Biochemist: The target is copper resistance protein NlpE from Sutterella, and the binder is a nanobody; residues in both are numbered sequentially along the chain shown.
Target sequence: MSFSKVLFAALFSVSLAAGAAETAHKDTGLEGHWSGVLLSQAEEAADAELSLDHYGCYALSVKKDRGIETGFFEVKNGRVLLKNSGGVVNREFEVGKDGKLHLLDAEGKPLVMAAENCCSLYKD
Starting nanobody: EVQLVESGGGLVQAGGSLRLSCAASGRTFSDYTMGWFRQAPGKERTFVARILASDGSTYYADSVKGRFTISRDNAKNTVYLQMNSLKPEDTAIYYCAAVHGNGFLVPADYWGQGTQVTVSS

Here is the predicted structure of the unmutated complex.
Amino acid sequence: MSFSKVLFAALFSVSLAAGAAETAHKDTGLEGHWSGVLLSQAEEAADAELSLDHYGCYALSVKKDRGIETGFFEVKNGRVLLKNSGGVVNREFEVGKDGKLHLLDAEGKPLVMAAENCCSLYKD
Amino acid sequence: EVQLVESGGGLVQAGGSLRLSCAASGRTFSDYTMGWFRQAPGKERTFVARILASDGSTYYADSVKGRFTISRDNAKNTVYLQMNSLKPEDTAIYYCAAVHGNGFLVPADYWGQGTQVTVSS
């Protein structure tokens, strides 16, 4: 396979991906503002607000954390993945039949801290 | 599979210092967020410190901020906990923990066996 063919395909794919990124995010029904209780970076339950926009980006504010966590989100197989710009998953949620986003632990199970009313988000 | 082995615990007088090490073997260490937990006698295991896989950002329990420092050396597959200004209430078994990506350590994917730290007054 020639180098020119591989390079052309890569550039063409990058161009389409860039255009697809601008237009490829179809509404998932989850876009909007979400509120609830999640874990801070020091693994403490804290009030949180999550924004999922129509461009596929998220912004997450957790009360005990400094600053705002940002990146992109992906909806796949009933799950929402929050990823940083390098593609590393920061948080994963299950979309519940109750209409909430339930934070998942590392084993893919809902993380529940009942005494702290953690760890889920409801849509505002 | 990842195996975690803690070392560096011991007996120290109040005001002293210890450095704990946690050697990791197995999968790519740099893909794991690392942390330390501790368990005092008769108490539940509690969070001490966390260092993210992606950018090395560090986070601490309030009870140890300013006294403890978590760090990592990806070339040596090792995470450290530098403990300064030790107090008797820091007496506990200290556990190293790992989770893939930037995940939370409750629960962690892997745990070490623990190392005892005893701080005498």
């Amino acid at each position: 396979m020639s180098f020119s063919k591989v390079l052309f395909a890569a550039l063409f794919s990058v161009s389409l991906a860039a255009g697809a990124a601008e237009t490829a995010h179809k509404d998932t029904g989850l876009e909007g503002h979400w509120s609830g209780v999640l874990l801070s970076q020091a693994e403490e339950a804290a009030d949180a607000e999550l924004s999922l926009d129509h461009y596929g980006c998220y912004a997450l504010s957790v009360k005990k954390d400094r600053g705002i966590e940002t990146g992109f989100f992906e909806v796949k197989n009933g799950r929402v993945l929050l990823k940083n710009s390098g593609g590393v998953v920061n948080r994963e949620f299950e979309v519940g039949k109750d209409g909430k986003l339930h934070l998942l632990d590392a084993e893919g199970k809902p993380l529940v801290m009942a005494a702290e009313n953690c760890c889920s988000l409801y849509k505002d | 599979e990842v195996q975690l082995v803690e070392s560096g615990g011991g007996l120290v007088q109040a005001g002293g210092s210890l450095r704990l090490s946690c050697a990791a073997s197995g999968r790519t260490f740099s893909d794991y967020t690392m942390g330390w937990f501790r368990q005092a006698p008769g108490k539940e295991r509690t969070f001490v410190a966390r260092i993210l896989a992606s950018d090395g950002s560090t986070y601490y329990a309030d009870s140890v901020k300013g006294r403890f420092t978590i760090s990592r050396d990806n070339a040596k597959n090792t995470v450290y906990l530098q403990m300064n200004s030790l107090k008797p209430e820091d007496t506990a078994i200290y556990y190293c923990a790992a989770v893939h990506g930037n995940g939370f350590l409750v629960p962690a994917d892997y745990w070490g066996q623990g190392t005892q730290v005893t701080v005498s007054s």
The structures and binding effects discussed here are all computed estimates, and only experiments could confirm them. The first round is Y59I/L105K. In the binder, Y59 sits in CDR2 against the target's Q41, while L105, in CDR3, makes a hydrogen bond from its backbone to the target's E43. What happens?

Structural biologist: The pair is predicted to impair binding severely, so the parent sequence stays as it is. The model gives no dependable placement for either new side chain. Isoleucine does remove an aromatic ring beside Q41, which may contribute, but the two effects can't be separated.

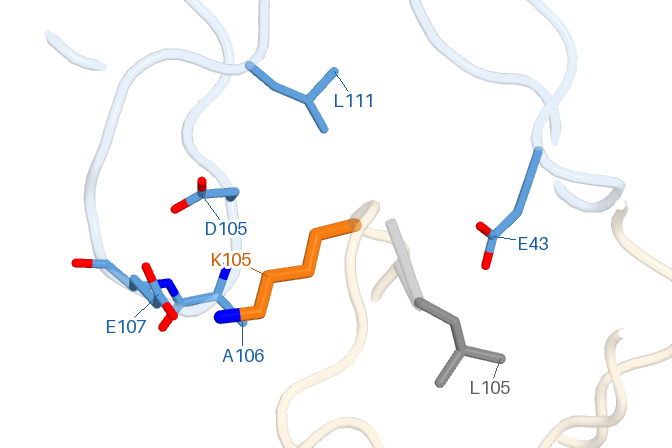
Close-up of L105K laid onto the earlier design's pose, with the old side chain in gray, the new one in orange and the target's E43, D105, A106, E107 and L111 in blue. Each close-up shows one of several predicted models, with close polar atoms joined by dashes; the description keeps to bonds found in a majority of the models.

Biochemist: Next is L52F, also in CDR2. The binder's L52 has no lasting contact with the target. Does a larger, aromatic side chain help there?

Structural biologist: No, the calculation disfavors it, and L52 is retained. Where the phenylalanine would settle is unclear. Since leucine wasn't touching the target, the contacts don't explain the loss; the added bulk may disturb the loop itself.

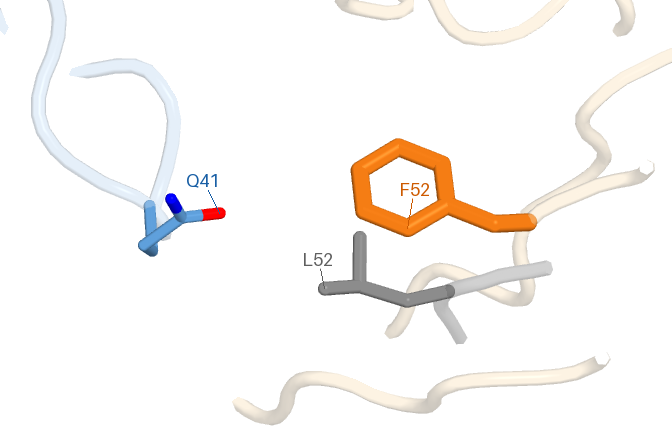
Close-up of L52F beside the target's Q41.

Biochemist: Now G101P/L105R, both in CDR3. The binder's G101 makes no steady contact; L105 again offers its backbone hydrogen bond to the target's E43. Arginine would put a positive charge near that acid.

Structural biologist: Even so, the double replacement is predicted to impair binding, and neither change is kept. The new contacts can't be read with confidence. One possible reason is that proline stiffens a loop position where glycine is flexible, but arginine could equally be at fault.

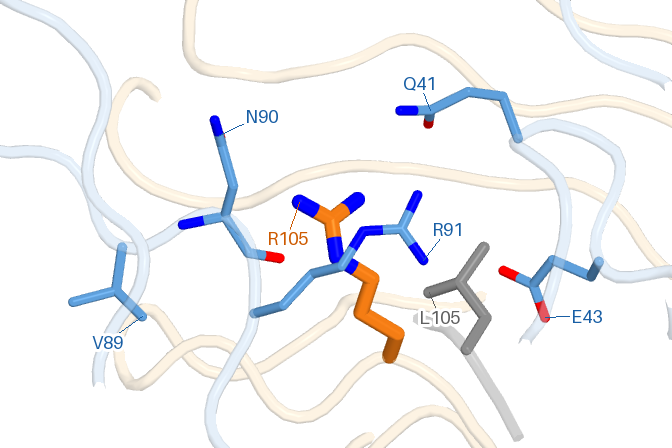
Close-up of L105R laid onto the earlier design's pose, with the target's Q41, E43, V89, N90 and R91.

Biochemist: The following round is R50F/S54L in CDR2. The binder's R50 is busy: a salt bridge with the target's E43, plus hydrogen bonds to both the backbone and the side chain of Q41. S54 only grazes V88. What do two hydrophobic side chains do?

Structural biologist: Binding is predicted to suffer heavily, and the parent sequence is unchanged. The modelled interface is too uncertain to list replacement contacts. Phenylalanine has no charge to pair with E43, which probably matters, although the share due to S54L is unknown.

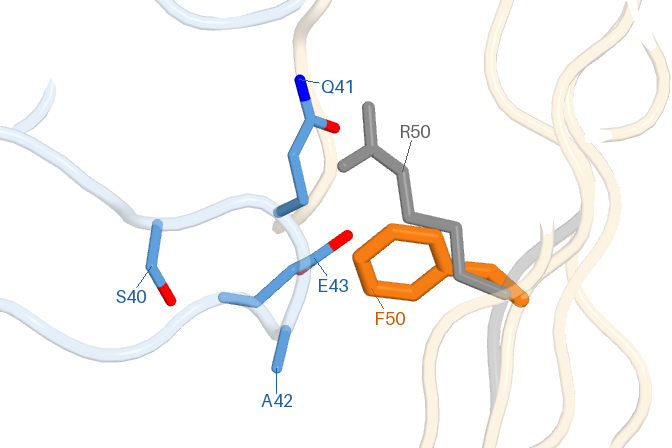
Close-up of R50F laid onto the earlier design's pose, with the target's S40, Q41, A42 and E43.

Biochemist: S54P/F104Y comes next. S54 has that same light touch on the target's V88, and F104, in CDR3, rests against L39 and E43. The second change merely adds a hydroxyl to the ring.

Structural biologist: The calculation strongly disfavors the combination, so S54 and F104 both remain. No reliable contacts emerge for proline or tyrosine. With both positions altered at once, the contacts don't show which one is responsible.

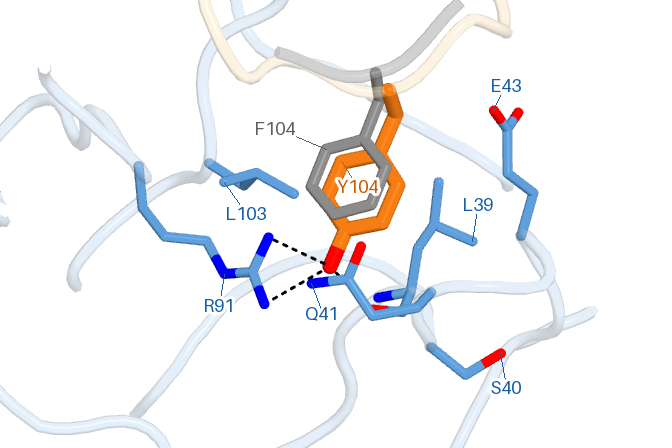
Close-up of F104Y with the target's L39, S40, Q41, E43, R91 and L103.

Biochemist: Then R50Y by itself. The parent's arginine still holds E43 through a salt bridge and Q41 through hydrogen bonds. Tyrosine is large and can form hydrogen bonds, but is it a substitute?

Structural biologist: Not according to the prediction, which shows a large loss; R50 stays. Tyrosine's own contacts are unresolved. The likeliest reason is charge: a neutral side chain cannot replace the salt bridge to the target's glutamate.

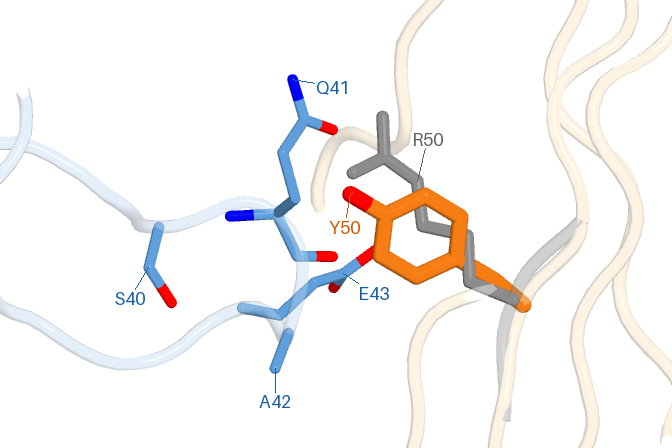
Close-up of R50Y laid onto the earlier design's pose, with the target's S40, Q41, A42 and E43.

Biochemist: The next pair is L52M/N102D. L52 has no steady partner on the target, and N102, in CDR3, lightly meets V88, V89 and N90. Aspartate is close to asparagine in size but negatively charged.

Structural biologist: Together they are predicted to impair binding by a wide margin, and neither is carried forward. The prediction is too unsure to assign new contacts. The added negative charge is a plausible cause, but this round alone can't separate it from the methionine.

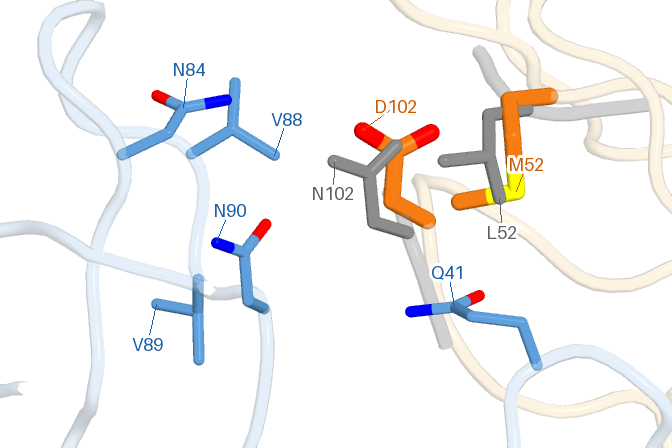
Close-up of N102D and L52M with the target's Q41, N84, V88, V89 and N90.

Biochemist: G101P/F104I returns to CDR3. G101 lacks a steady target contact, whereas F104 lies against the target's L39 and E43. Isoleucine stays hydrophobic but gives up the ring.

Structural biologist: This round is also strongly disfavored by the calculation, leaving the parent sequence intact. Neither new residue has a trustworthy position. Isoleucine offers less surface than phenylalanine, and proline restricts the loop; either could contribute, and nothing here tells them apart.

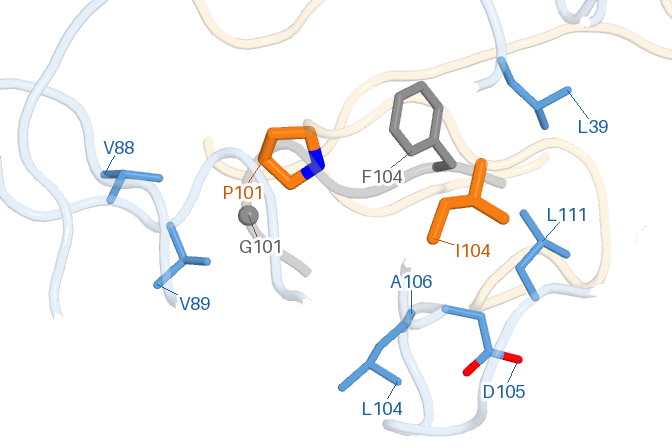
Close-up of F104I and G101P with the target's L39, V88, V89, L104, D105, A106 and L111.

Biochemist: Consider Y59F/F104E. Y59 contacts the target's Q41, and losing its hydroxyl is a small change. F104 touches L39 and E43, so glutamate there is a much bolder one.

Structural biologist: The joint effect is a large predicted loss, and both original residues stay. The new arrangement isn't resolved. An acid placed near the target's own E43 would be expected to meet repulsion, though the pairing prevents a firm assignment.

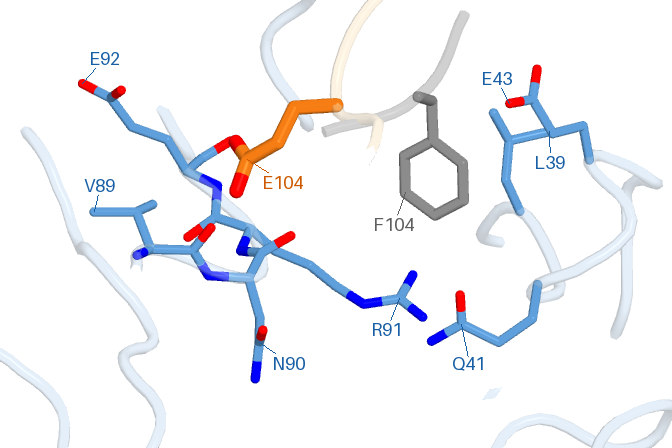
Close-up of F104E laid onto the earlier design's pose, with the target's L39, Q41, E43, V89, N90, R91 and E92.

Biochemist: N102D is now tried alone. In the parent, N102 has only slight contact with the target's V88, V89 and N90. Can such a light touch matter?

Structural biologist: It seems so: the single replacement is predicted to impair binding greatly, and asparagine is kept. Aspartate's contacts remain undefined. It swaps a neutral amide for a negative charge at nearly the same size, so the charge, or the missing amide, is the probable cause.

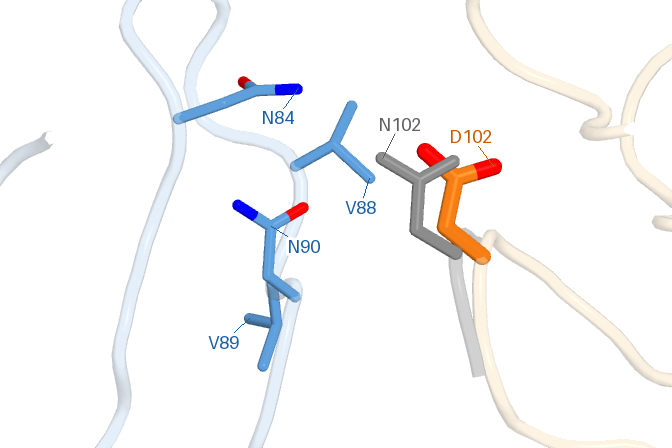
Close-up of N102D with the target's N84, V88, V89 and N90.

Biochemist: What about G101D/N102A? G101 has no steady contact, and N102 lightly touches V88, V89 and N90 on the target. This round puts the acid one position earlier and trims asparagine to a methyl group.

Structural biologist: It is heavily disfavored by the calculation, so the parent's G101 and N102 continue. No clear contacts can be given for the new pair. Alanine lacks the polar amide, which may hurt, but the new aspartate is an equally open explanation.

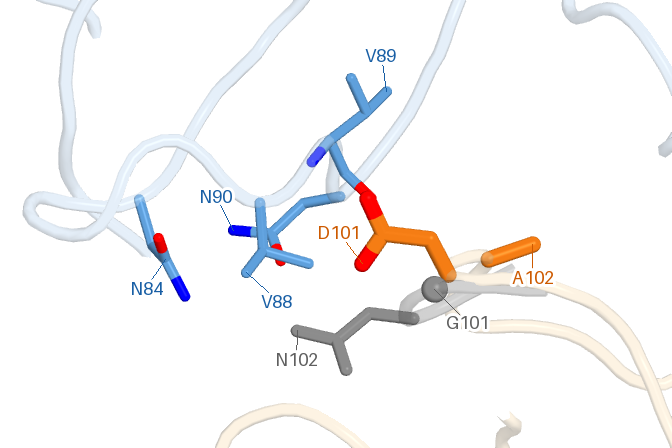
Close-up of N102A and G101D laid onto the earlier design's pose, with the target's N84, V88, V89 and N90.

Biochemist: L105I is a subtle one. The contact at L105 is a hydrogen bond from the binder's backbone to the target's E43, and isoleucine has that same backbone and a similar size.

Structural biologist: Yet binding is predicted to be impaired, plainly though not drastically, and leucine remains. Whether the hydrogen bond survives can't be judged from this model. The contacts don't explain the result; isoleucine's different shape may suit the loop less well.

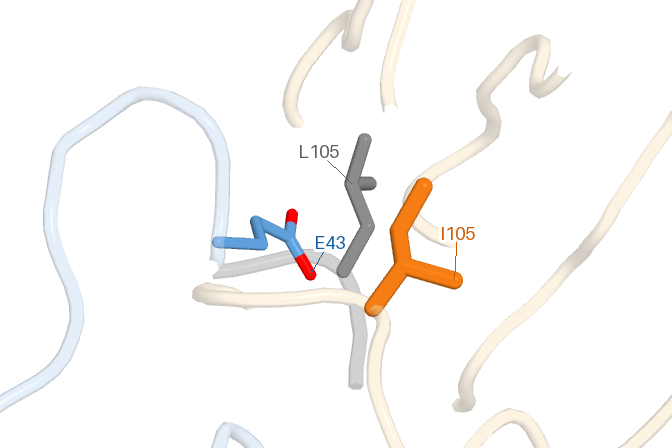
Close-up of L105I with the target's E43.

Biochemist: Y59F/V106Y joins CDR2 and CDR3. Y59 sits against the target's Q41, and V106 only skims L39, E43 and L111. One residue loses a hydroxyl while the other gains a large aromatic side chain.

Structural biologist: The calculation favors this pair, and both replacements enter the parent sequence. F59 keeps the contact with Q41. Y106 now lies against the target's L111 and M113, and its backbone forms a hydrogen bond to E43. The larger ring probably covers more of that hydrophobic surface, but the gain belongs to the pair, since neither change is tested alone.

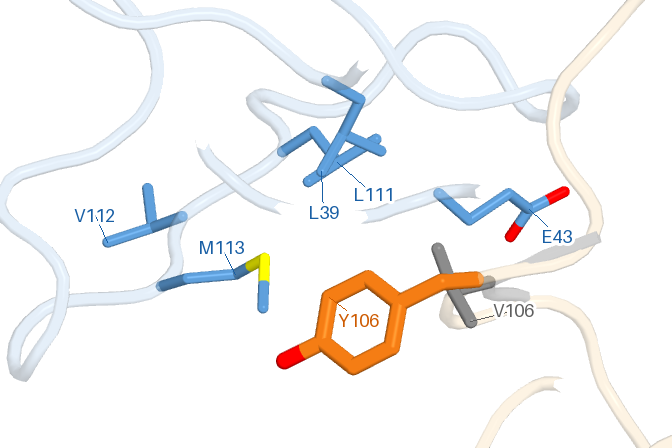
Close-up of V106Y with the target's L39, E43, L111, V112 and M113.

Biochemist: With F59 and Y106 in place, P107G is next. P107, in CDR3, touches the target's D105, and glycine has no side chain to do so.

Structural biologist: Binding is nevertheless predicted to improve, so G107 joins the parent sequence. Glycine makes no steady contact of its own, while the binder's D109 comes against the target's E107. Two acids meeting is hardly an obvious benefit, so the contacts don't account for the gain; greater loop flexibility is one possibility.

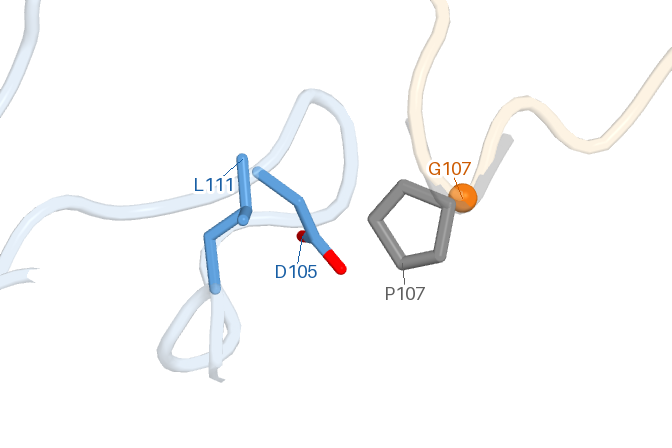
Close-up of P107G with the target's D105 and L111.

Biochemist: In this updated parent, N102 touches the target's V88 and hydrogen-bonds to N90. N102Q keeps the amide but puts it on a longer side chain.

Structural biologist: That is predicted to impair binding, and N102 stays. Q102 loses both contacts and only brushes the target's A106, although the binder's F104 gains contact with L111. The extra length probably carries the amide away from N90.

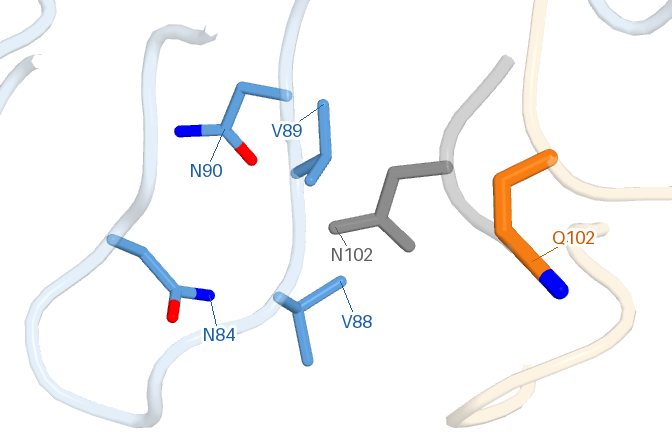
Close-up of N102Q with the target's N84, V88, V89 and N90.

Biochemist: F59H/F104E revisits two positions. F59 rests on the target's Q41; F104 now reaches L39, E43 and R91. Glutamate might find a partner in that arginine.

Structural biologist: It does, forming a salt bridge with R91 and touching L39 and L103, yet the round is strongly disfavored by the calculation and isn't adopted. H59 stays on Q41, and G107 gains a backbone hydrogen bond with A106. Meanwhile, the binder's R50 loses its hydrogen bond to Q41's side chain and its packing against E43. Adding an acid near E43 may cost more than R91 repays, with histidine's share unknown.

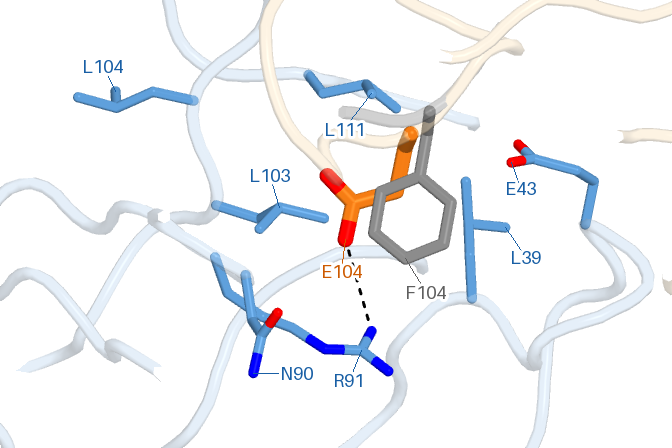
Close-up of F104E with the target's L39, E43, N90, R91, L103, L104 and L111.

Biochemist: R50Y is tested again, now with F59, Y106 and G107 present. R50 still has its salt bridge to the target's E43 and its hydrogen bonds to Q41. Does the new background make tyrosine tolerable?

Structural biologist: No, the predicted loss is again large, and R50 remains. Tyrosine's placement is still uncertain. The same inference holds: a neutral ring can't supply the positive charge facing E43.

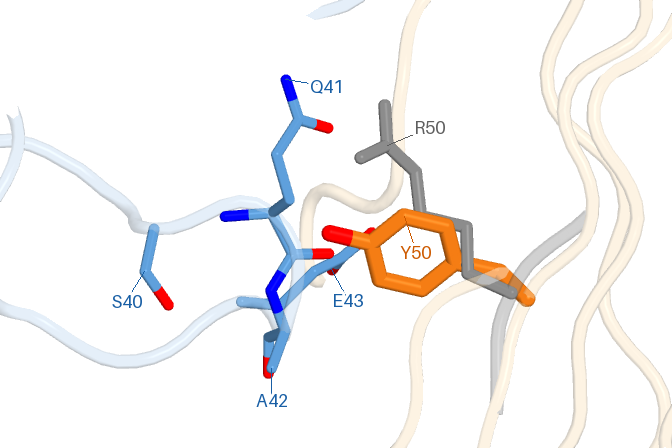
Close-up of R50Y laid onto the earlier design's pose, with the target's S40, Q41, A42 and E43.

Biochemist: Finally, F104Q. The parent's F104 contacts the target's L39, E43 and R91. Glutamine is polar like glutamate, but uncharged.

Structural biologist: This one is predicted to improve binding, and Q104 is carried forward. It keeps L39 and E43 but gives up R91. Elsewhere, Y106 adds contact with L39 and G107 gains a backbone hydrogen bond with A106, while the binder's D62 ends up near the target's E44, an unfavorable pairing of like charges. A neutral polar side chain probably suits the spot between L39 and E43.

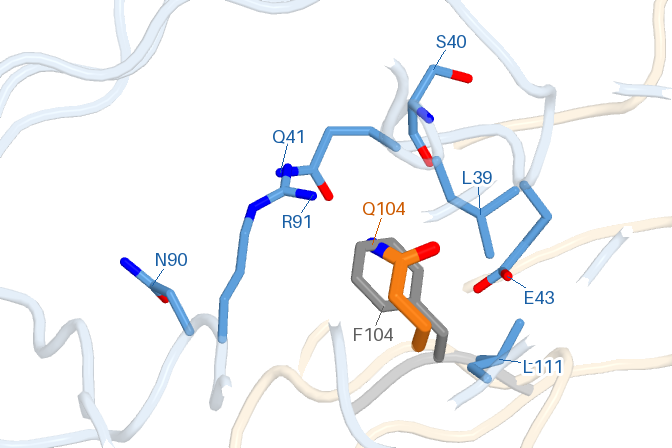
Close-up of F104Q with the target's L39, S40, Q41, E43, N90, R91 and L111.

Biochemist: So which design is the overall best, and what does it contain?

Structural biologist: It is the last parent sequence, carrying Y59F, F104Q, V106Y and P107G, and it is predicted to bind far better than the starting nanobody.
Final nanobody: EVQLVESGGGLVQAGGSLRLSCAASGRTFSDYTMGWFRQAPGKERTFVARILASDGSTFYADSVKGRFTISRDNAKNTVYLQMNSLKPEDTAIYYCAAVHGNGQLYGADYWGQGTQVTVSS

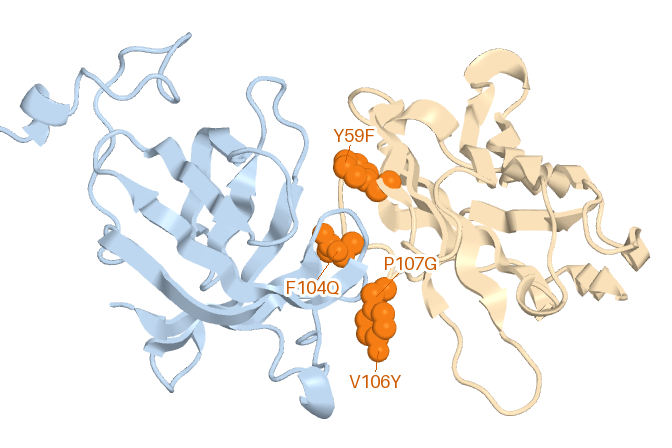
The whole final complex, with the target in pale blue, the binder in pale orange and the side chains that differ from the start as orange spheres.

Biochemist: What, then, does this target want from a binder?

Structural biologist: The predictions favor a positive charge at position 50, where arginine pairs with the target's E43 and hydrogen-bonds to Q41; tyrosine fails there in both backgrounds. At 102 they favor asparagine, whose short amide side chain reaches N90 beside V88. Aspartate and glutamine each lose when tested alone.

Biochemist: And the rest of CDR3?

Structural biologist: Glutamine is favored at 104, against L39 and E43. Glutamate, tyrosine and isoleucine appear there only in losing pairs, so the case against each is less certain. Leucine is best kept at 105: isoleucine alone is worse, and lysine and arginine fail in company. A large aromatic residue at 106 suits L39, L111 and M113, and glycine is favored at 107, for reasons the contacts leave open.

Biochemist: Does CDR2 need anything else?

Structural biologist: An aromatic ring at 59 fits against Q41, but phenylalanine's advantage over tyrosine is unproven because it arrived with V106Y. L52 is better not enlarged to phenylalanine. Changes at 54 and 101 were only ever paired, so their losses settle little. Above all, the predictions advise against giving up the positive charge facing E43, and they urge caution about adding acids near E43 and E44.